User: The target is the galactitol-specific PTS transporter subunit IIA from Bacillota.

Target sequence: MIKDKNQLFEHGLIFQEDFTNLDQAFEIMADKLFKLGLTKEHYLESIKEREKNYPTGIDLSVIEKDFPNVAIPHTESEYCNATKVILVKLQNEINVKNMMDSDSELKVKYLFMILNKAGEEQANILANIMDFVTNKNNINSLEKAETIEELYNVVKNN

Starting binder: QKETYEEREYRRKLLAEAFENFLEFAEKLLKSGRKLTPNEFESIIFRFMILFYEFYKFFVERQ

The predicted pose of the binder on its target:
Amino acid sequence: MIKDKNQLFEHGLIFQEDFTNLDQAFEIMADKLFKLGLTKEHYLESIKEREKNYPTGIDLSVIEKDFPNVAIPHTESEYCNATKVILVKLQNEINVKNMMDSDSELKVKYLFMILNKAGEEQANILANIMDFVTNKNNINSLEKAETIEELYNVVKNN
Amino acid sequence: QKETYEEREYRRKLLAEAFENFLEFAEKLLKSGRKLTPNEFESIIFRFMILFYEFYKFFVERQ
Repeated sequence: MIKDKNQLFEHGLIFQEDFTNLDQAFEIMADKLFKLGLTKEHYLESIKEREKNYPTGIDLSVIEKDFPNVAIPHTESEYCNATKVILVKLQNEINVKNMMDSDSELKVKYLFMILNKAGEEQANILANIMDFVTNKNNINSLEKAETIEELYNVVKNN
Repeated sequence: QKETYEEREYRRKLLAEAFENFLEFAEKLLKSGRKLTPNEFESIIFRFMILFYEFYKFFVERQ
């Protein structure tokens, strides 16, 4: 089996962005993903509504005190045309509600936006993301990366 | 390089609070007496998986 086939992280789905807040992040990223043919109509409304009701912020300081927090925004498979993970490294942190406690907010530095066309692989995708972000070497490499190519090199073998 | 006792206690408290919040969320759904929506079911699964990862890493990751 060829090792490099159909990785979840593709070079063209890695971004560095500077957003004011999560709503702006969703608006800009939804437009990019739609133009790439990866999402269907109403994806933006759907992901905003889902995040409002089921926040996706993850407090990684539980694992290591200096780890940056992440979020895994996603929505129903009916709005997706592919199964991919979009990595966004944020120049400035944004507030995202904590999945474990929606009354609290987290300063998030990375978005792992999940597209899942089939719906069946969602737990496996989460497991892969959690394996990646709970590894100290991976986090250190993400923090040091200053270019899209460097970010891709961190994730391409995971 | 080494985590202090106070830093580890803070992380322990965060993890304990996350478990408490999970149990509260799950109990509300159990008490509702209705079938879970797909989003509610996924939320339970995701929270549980994340908590399990965090619980495991708390004991395996040491500094």

Every structure and binding outcome here is computed, and none has been measured.

What consequence do Leu14Ala, Glu42Asn and Glu54Gln together have for binding?

Expert: Predicted binding becomes weaker, so the starting design remains the incumbent. On the binder's second helix, Glu42 forms a salt bridge with target Arg50 and hydrogen bonds with target His74 and Gln122, all lost with the shorter, uncharged Asn. That may be the main cost, though the replacements are not separated. Binder Ala14 still touches target Val62, and binder Gln54 gains a hydrogen bond to the backbone of target Asp59.

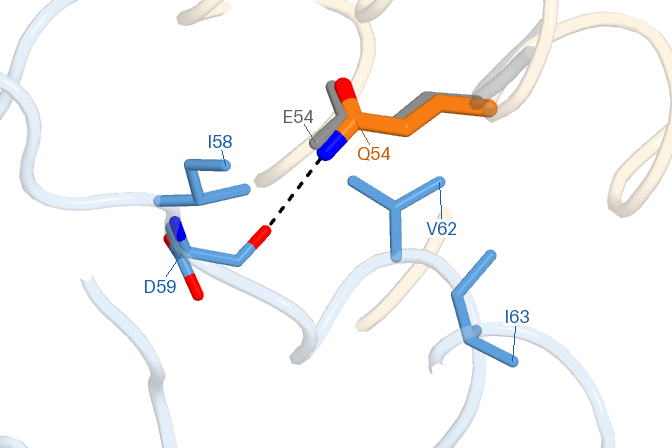
Glu54Gln near target Asp59, Val62 and Ile63, with the old side chain gray, the new one orange and target residues blue. Dashes in these pictures mark polar contacts in a single prediction; the text goes by what most predictions agree on, which may be fewer bonds.

User: Rate Leu15Phe, Asn39Phe and Glu42Arg together: helps, hurts, or neutral?

Expert: The set hurts badly in the prediction, which finds no reliable binding arrangement. Phe cannot reproduce binder Asn39's hydrogen bonds to target Arg50 and Glu76, and binder Arg42 would bring positive charge toward that same arginine. Binder Leu15, resting on target Val62, also becomes bulkier. Any of these could contribute.

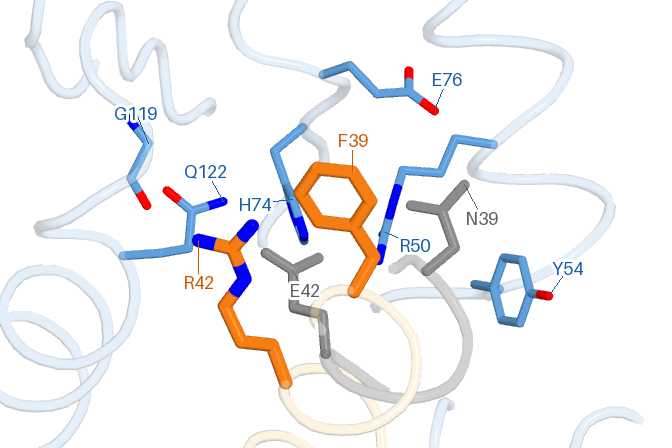
Asn39Phe and Glu42Arg laid onto the earlier design's pose, near target Arg50, His74, Glu76 and Gln122.

User: Do Glu24Lys, Arg47Lys and Ile50Val leave binding better or worse than the incumbent's?

Expert: Better, as modelled, and this becomes the incumbent. Binder Lys47 keeps arginine's hydrogen bond to the target's Met99 backbone and its packing against Met99 and Met100. The smaller binder Val50 stays against target Ile58, Met99 and Met130 but leaves Met100 and Leu126. Binder position 24 makes no lasting contact either way, while binder Arg62 gains a salt bridge with target Glu64. No single replacement can be credited.

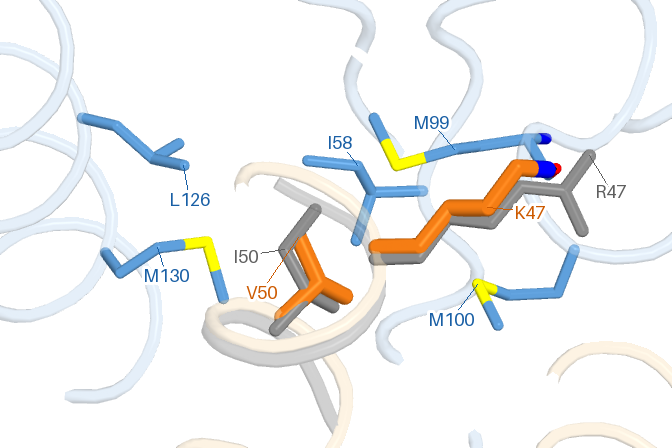
Ile50Val and Arg47Lys beside target Ile58, Met99, Met100, Leu126 and Met130.

User: Tell me plainly whether Tyr53Leu helps or harms binding.

Expert: It harms predicted binding and is dropped. Binder Tyr53 lies against target Ala127, Met130 and Asp131, and hydrogen bonds to that aspartate. Leu keeps only Met130, suggesting that this site rewards the ring's reach and polar tip as well as hydrophobicity.

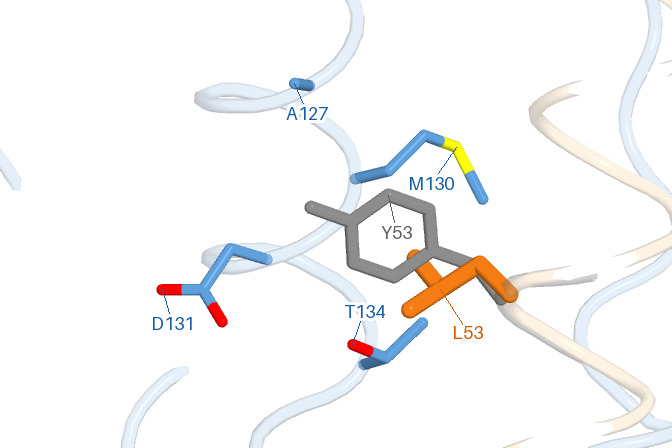
Tyr53Leu beside target Ala127, Met130 and Asp131.

User: What does Lys47Ile do to binding?

Expert: Computed binding becomes much weaker, with no dependable placement of the binder. Binder Lys47, like arginine before it, lays a long chain along target Met99 and Met100 and hydrogen bonds to the backbone there. The short, branched Ile has no side-chain donor, which probably explains the loss.

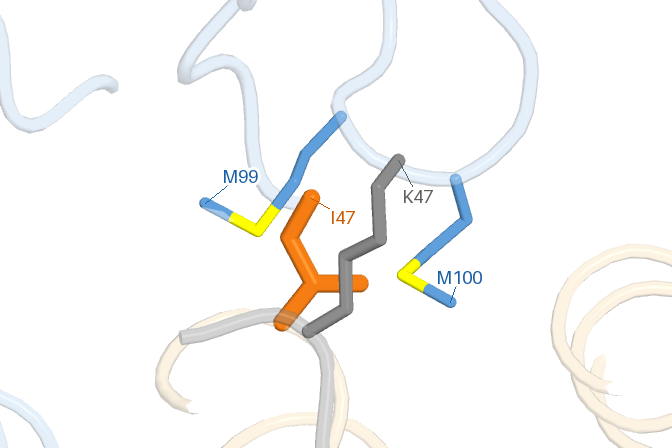
Lys47Ile laid onto the earlier design's pose, beside target Met99 and Met100.

User: How would you rate Arg11Ile, Leu14Arg and Tyr53Ile together?

Expert: They hurt, according to the prediction. On the binder's first helix, Ile11 still touches target Val62 but loses arginine's hydrogen bonds to the backbone of Val62 and Ile63. Binder Ile53 keeps only target Met130, as Leu did. A new salt bridge from binder Arg14 to target Asp59 apparently does not compensate, and the incumbent stays.

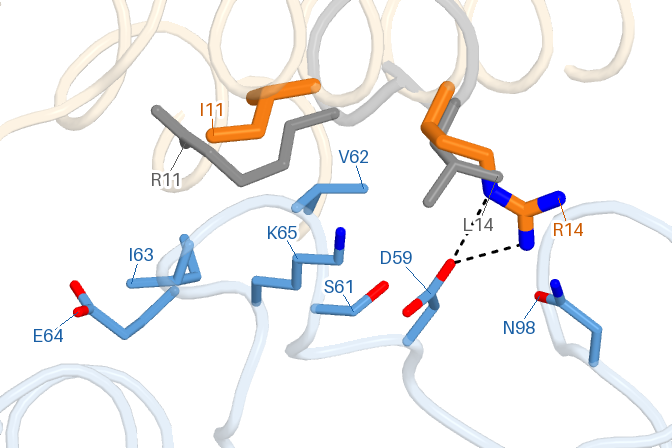
Arg11Ile and Leu14Arg near target Asp59, Val62 and Ile63.

User: Is binding better or worse with Phe46Asp?

Expert: Neither; predicted binding looks about equal, and the incumbent keeps Phe. Binder Phe46 sits against target Ile72, His74, Gln122 and Leu126. Asp leaves Ile72 but touches target Met99, forms a salt bridge with target Arg50, and takes over binder Glu42's hydrogen bonds to His74 and Gln122. Because this site mixes hydrophobic and polar groups, the new contacts may offset the lost ring.

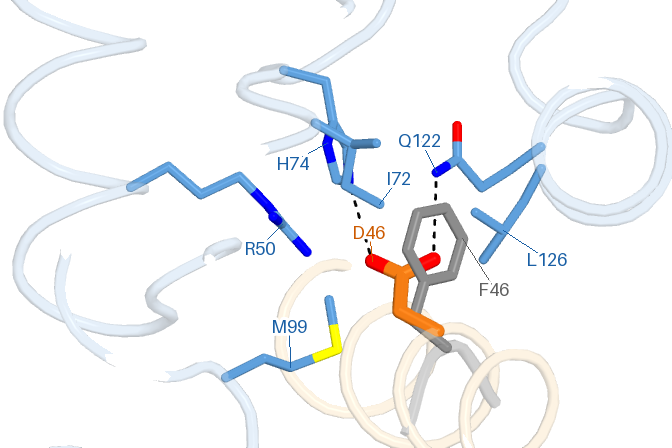
Phe46Asp among target Arg50, Ile72, His74, Met99, Gln122 and Leu126.

User: Do Arg11Asn, Leu15Ile and Ala18Arg help or harm?

Expert: They harm modelled binding severely. Binder Asn11 only grazes the target's Val62 loop, losing arginine's backbone hydrogen bonds, although binder Ile15 keeps its contact with Val62. Binder Ala18 fits against target Met100, whereas Arg hardly reaches it. Binder Asn21 and Lys47 also lose their hydrogen bonds to the backbone of target Met100 and Met99. The larger residue at 18 may disturb that region, but its effect is not isolated.

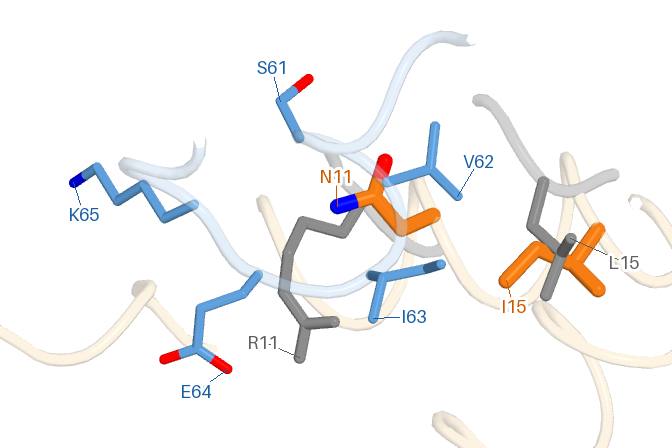
Arg11Asn and Leu15Ile beside target Ser61, Val62 and Ile63.

User: What consequence do Asn21Met, Glu54Asp and Phe58Tyr have?

Expert: Predicted binding becomes far weaker, and no convincing complex emerges. Met lacks the amide with which binder Asn21 can bond to the target's Met100 backbone. Asp shortens binder Glu54, which lies against target Val62 and Ile63, while binder Phe58 only brushes Val62 to begin with. How the damage divides among them is unclear.

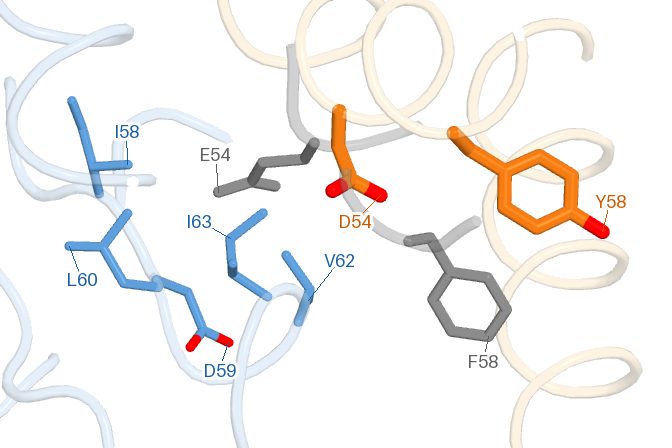
Glu54Asp and Phe58Tyr near target Asp59, Val62 and Ile63.

User: Rate Glu40Arg: helps, hurts, or neutral?

Expert: It hurts greatly in the model. Binder Glu40 rests on target Tyr54, which Arg scarcely meets. Farther along, binder Lys47 loses its hydrogen bond to target Met99, while binder Val50 gains contact with target Met100. The charge reversal may shift how the helix sits, but these contacts do not fully explain so large a loss.

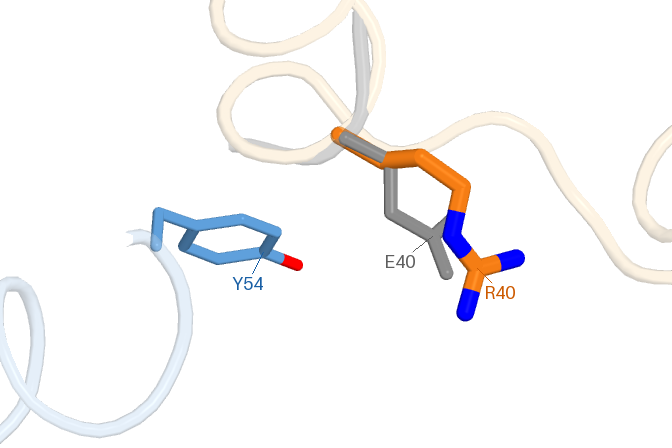
Glu40Arg beside target Tyr54.

User: Do Glu42Arg, Lys47Ala and Arg62Tyr leave binding better or worse?

Expert: Far worse by prediction, with no trustworthy bound structure. The set removes binder Glu42's pairing with target Arg50, binder Lys47's hold on target Met99 and Met100, and binder Arg62's salt bridge with target Glu64. The outcome resembles that of Lys47Ile, but cannot be assigned to one position.

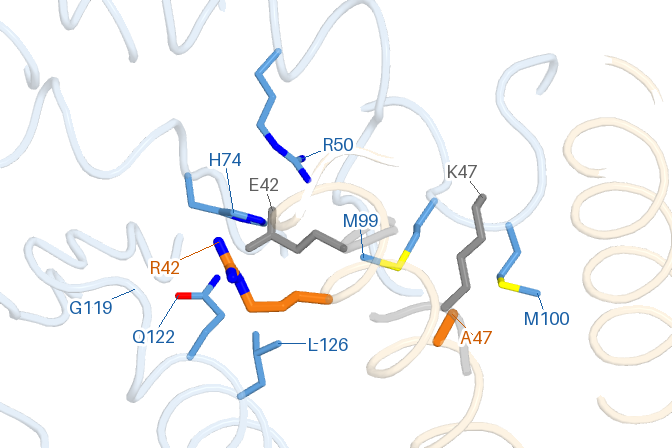
Glu42Arg and Lys47Ala near target Arg50, His74, Met99, Met100 and Gln122.

User: Plainly, does Glu40Pro help or harm?

Expert: It is predicted to harm binding greatly, leaving the binder's placement uncertain. Proline removes the glutamate that lies on target Tyr54 and could distort the binder's second helix. Since Arg also fares badly here, the loss of glutamate itself may matter beyond any backbone effect.

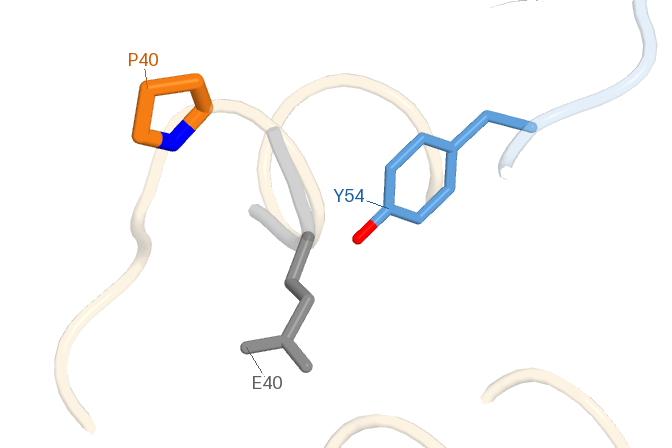
Glu40Pro laid onto the earlier design's pose, beside target Tyr54.

User: What happens to binding with Glu42Tyr?

Expert: Computed binding becomes much weaker, without a credible docked arrangement. Binder Glu42's carboxylate engages target Arg50, His74 and Gln122, and a bulky, neutral ring cannot supply its salt bridge. This lone replacement supports the inference that losing Glu42 also costs the earlier Asn and Arg variants.

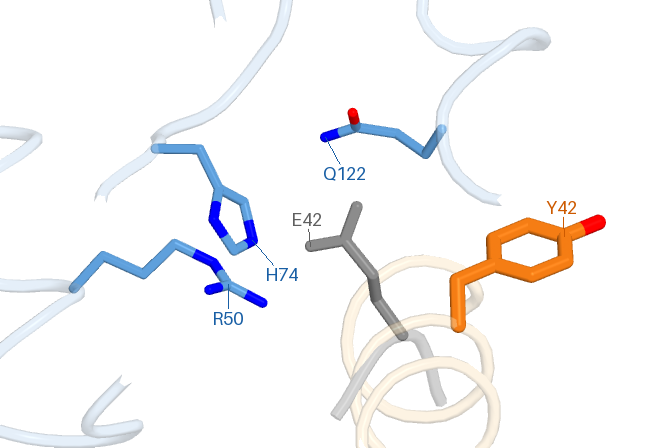
Glu42Tyr laid onto the earlier design's pose, near target Arg50, His74 and Gln122.

User: How does Glu54Tyr rate?

Expert: It helps predicted binding and gives a new incumbent. Binder Tyr54 keeps glutamate's contacts with target Val62 and Ile63, and now both lies against target Asp59 and hydrogen bonds to its backbone. Elsewhere, binder Phe46 gains target Met99 and binder Leu15 leaves Val62. The ring probably covers this loop better and removes a negative charge near Asp59. Gln makes a similar hydrogen bond in the first round, but its companion replacements obscure its effect.

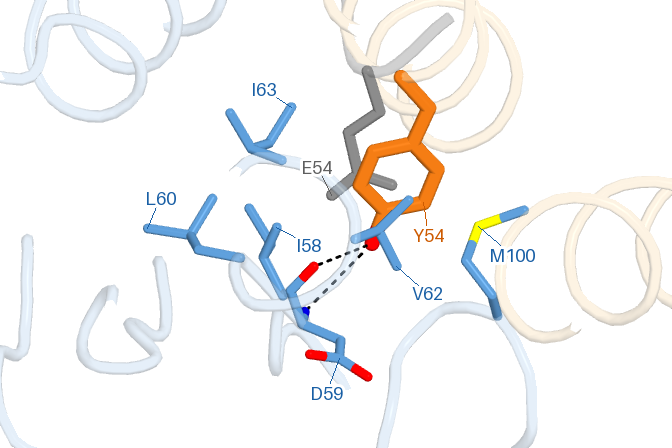
Glu54Tyr beside target Asp59, Val62 and Ile63.

User: Is Asn39Lys better or worse than the incumbent?

Expert: Neither; the predictions are about level, so Asn stays. Binder Lys39 exchanges hydrogen bonds with target Arg50 and Glu76 for packing against both and a salt bridge to Glu76, while still touching target Tyr54. One polar arrangement seems to substitute for another.

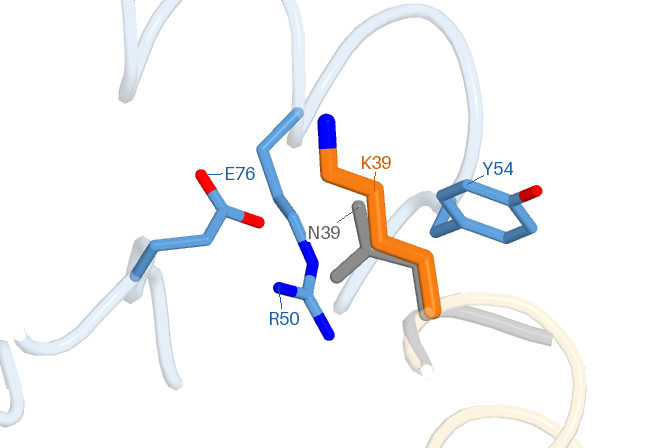
Asn39Lys near target Arg50, Tyr54 and Glu76.

User: Does Lys57Arg help or harm?

Expert: Neither, really, as modelled, and Lys is retained. Binder Lys57 lies against target Ile63 and Thr134. Arg keeps Ile63 and trades the Thr134 packing for a hydrogen bond to its backbone, so either long, basic side chain appears to suit.

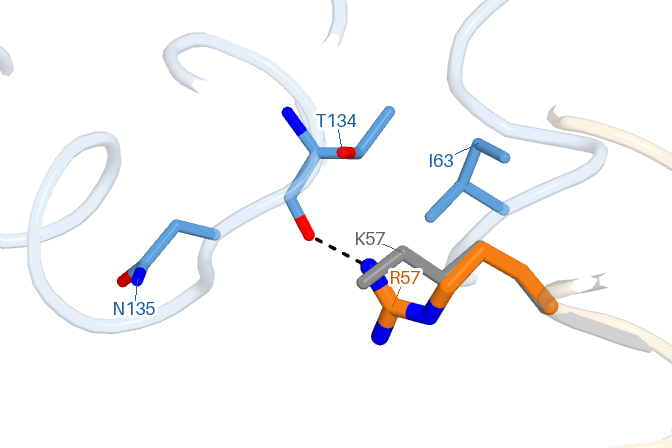
Lys57Arg beside target Ile63 and Thr134.

User: Which design is best overall?

Expert: The one carrying Glu24Lys, Arg47Lys, Ile50Val and Glu54Tyr. It is predicted to bind far better than the starting design, with a confidently modelled interface.

Final binder: QKETYEEREYRRKLLAEAFENFLKFAEKLLKSGRKLTPNEFESIIFKFMVLFYYFYKFFVERQ

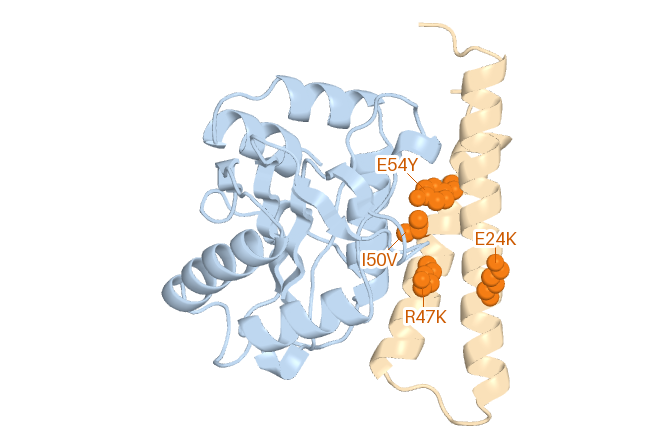
The final complex, with the target pale blue, the binder pale orange and side chains that differ from the start as orange spheres.

User: What does this target want from a binder?

Expert: The predictions favor a second helix that combines hydrophobic packing with well-placed polar tips. Single replacements give the clearest evidence: the binder does best with Glu40 on target Tyr54, acidic Glu42 facing target Arg50, and a long donor such as Lys47 along target Met99 and Met100. Tyrosines suit binder position 53, by target Met130 and Asp131, and position 54, by target Asp59, Val62 and Ile63.

Evidence from combined replacements is less certain. It favors binder Arg11 and Asn21 as donors to the target's loop backbones, a small Ala18 against target Met100, and a compact hydrophobic Val50 among target Ile58, Met99 and Met130. There is more freedom at binder positions 39 (Asn or Lys), 46 (Phe or Asp) and 57 (Lys or Arg).

The predictions argue against Arg or Pro at binder position 40, losing the acid at 42, short nonpolar residues at 47, and aliphatic substitutes for Tyr53.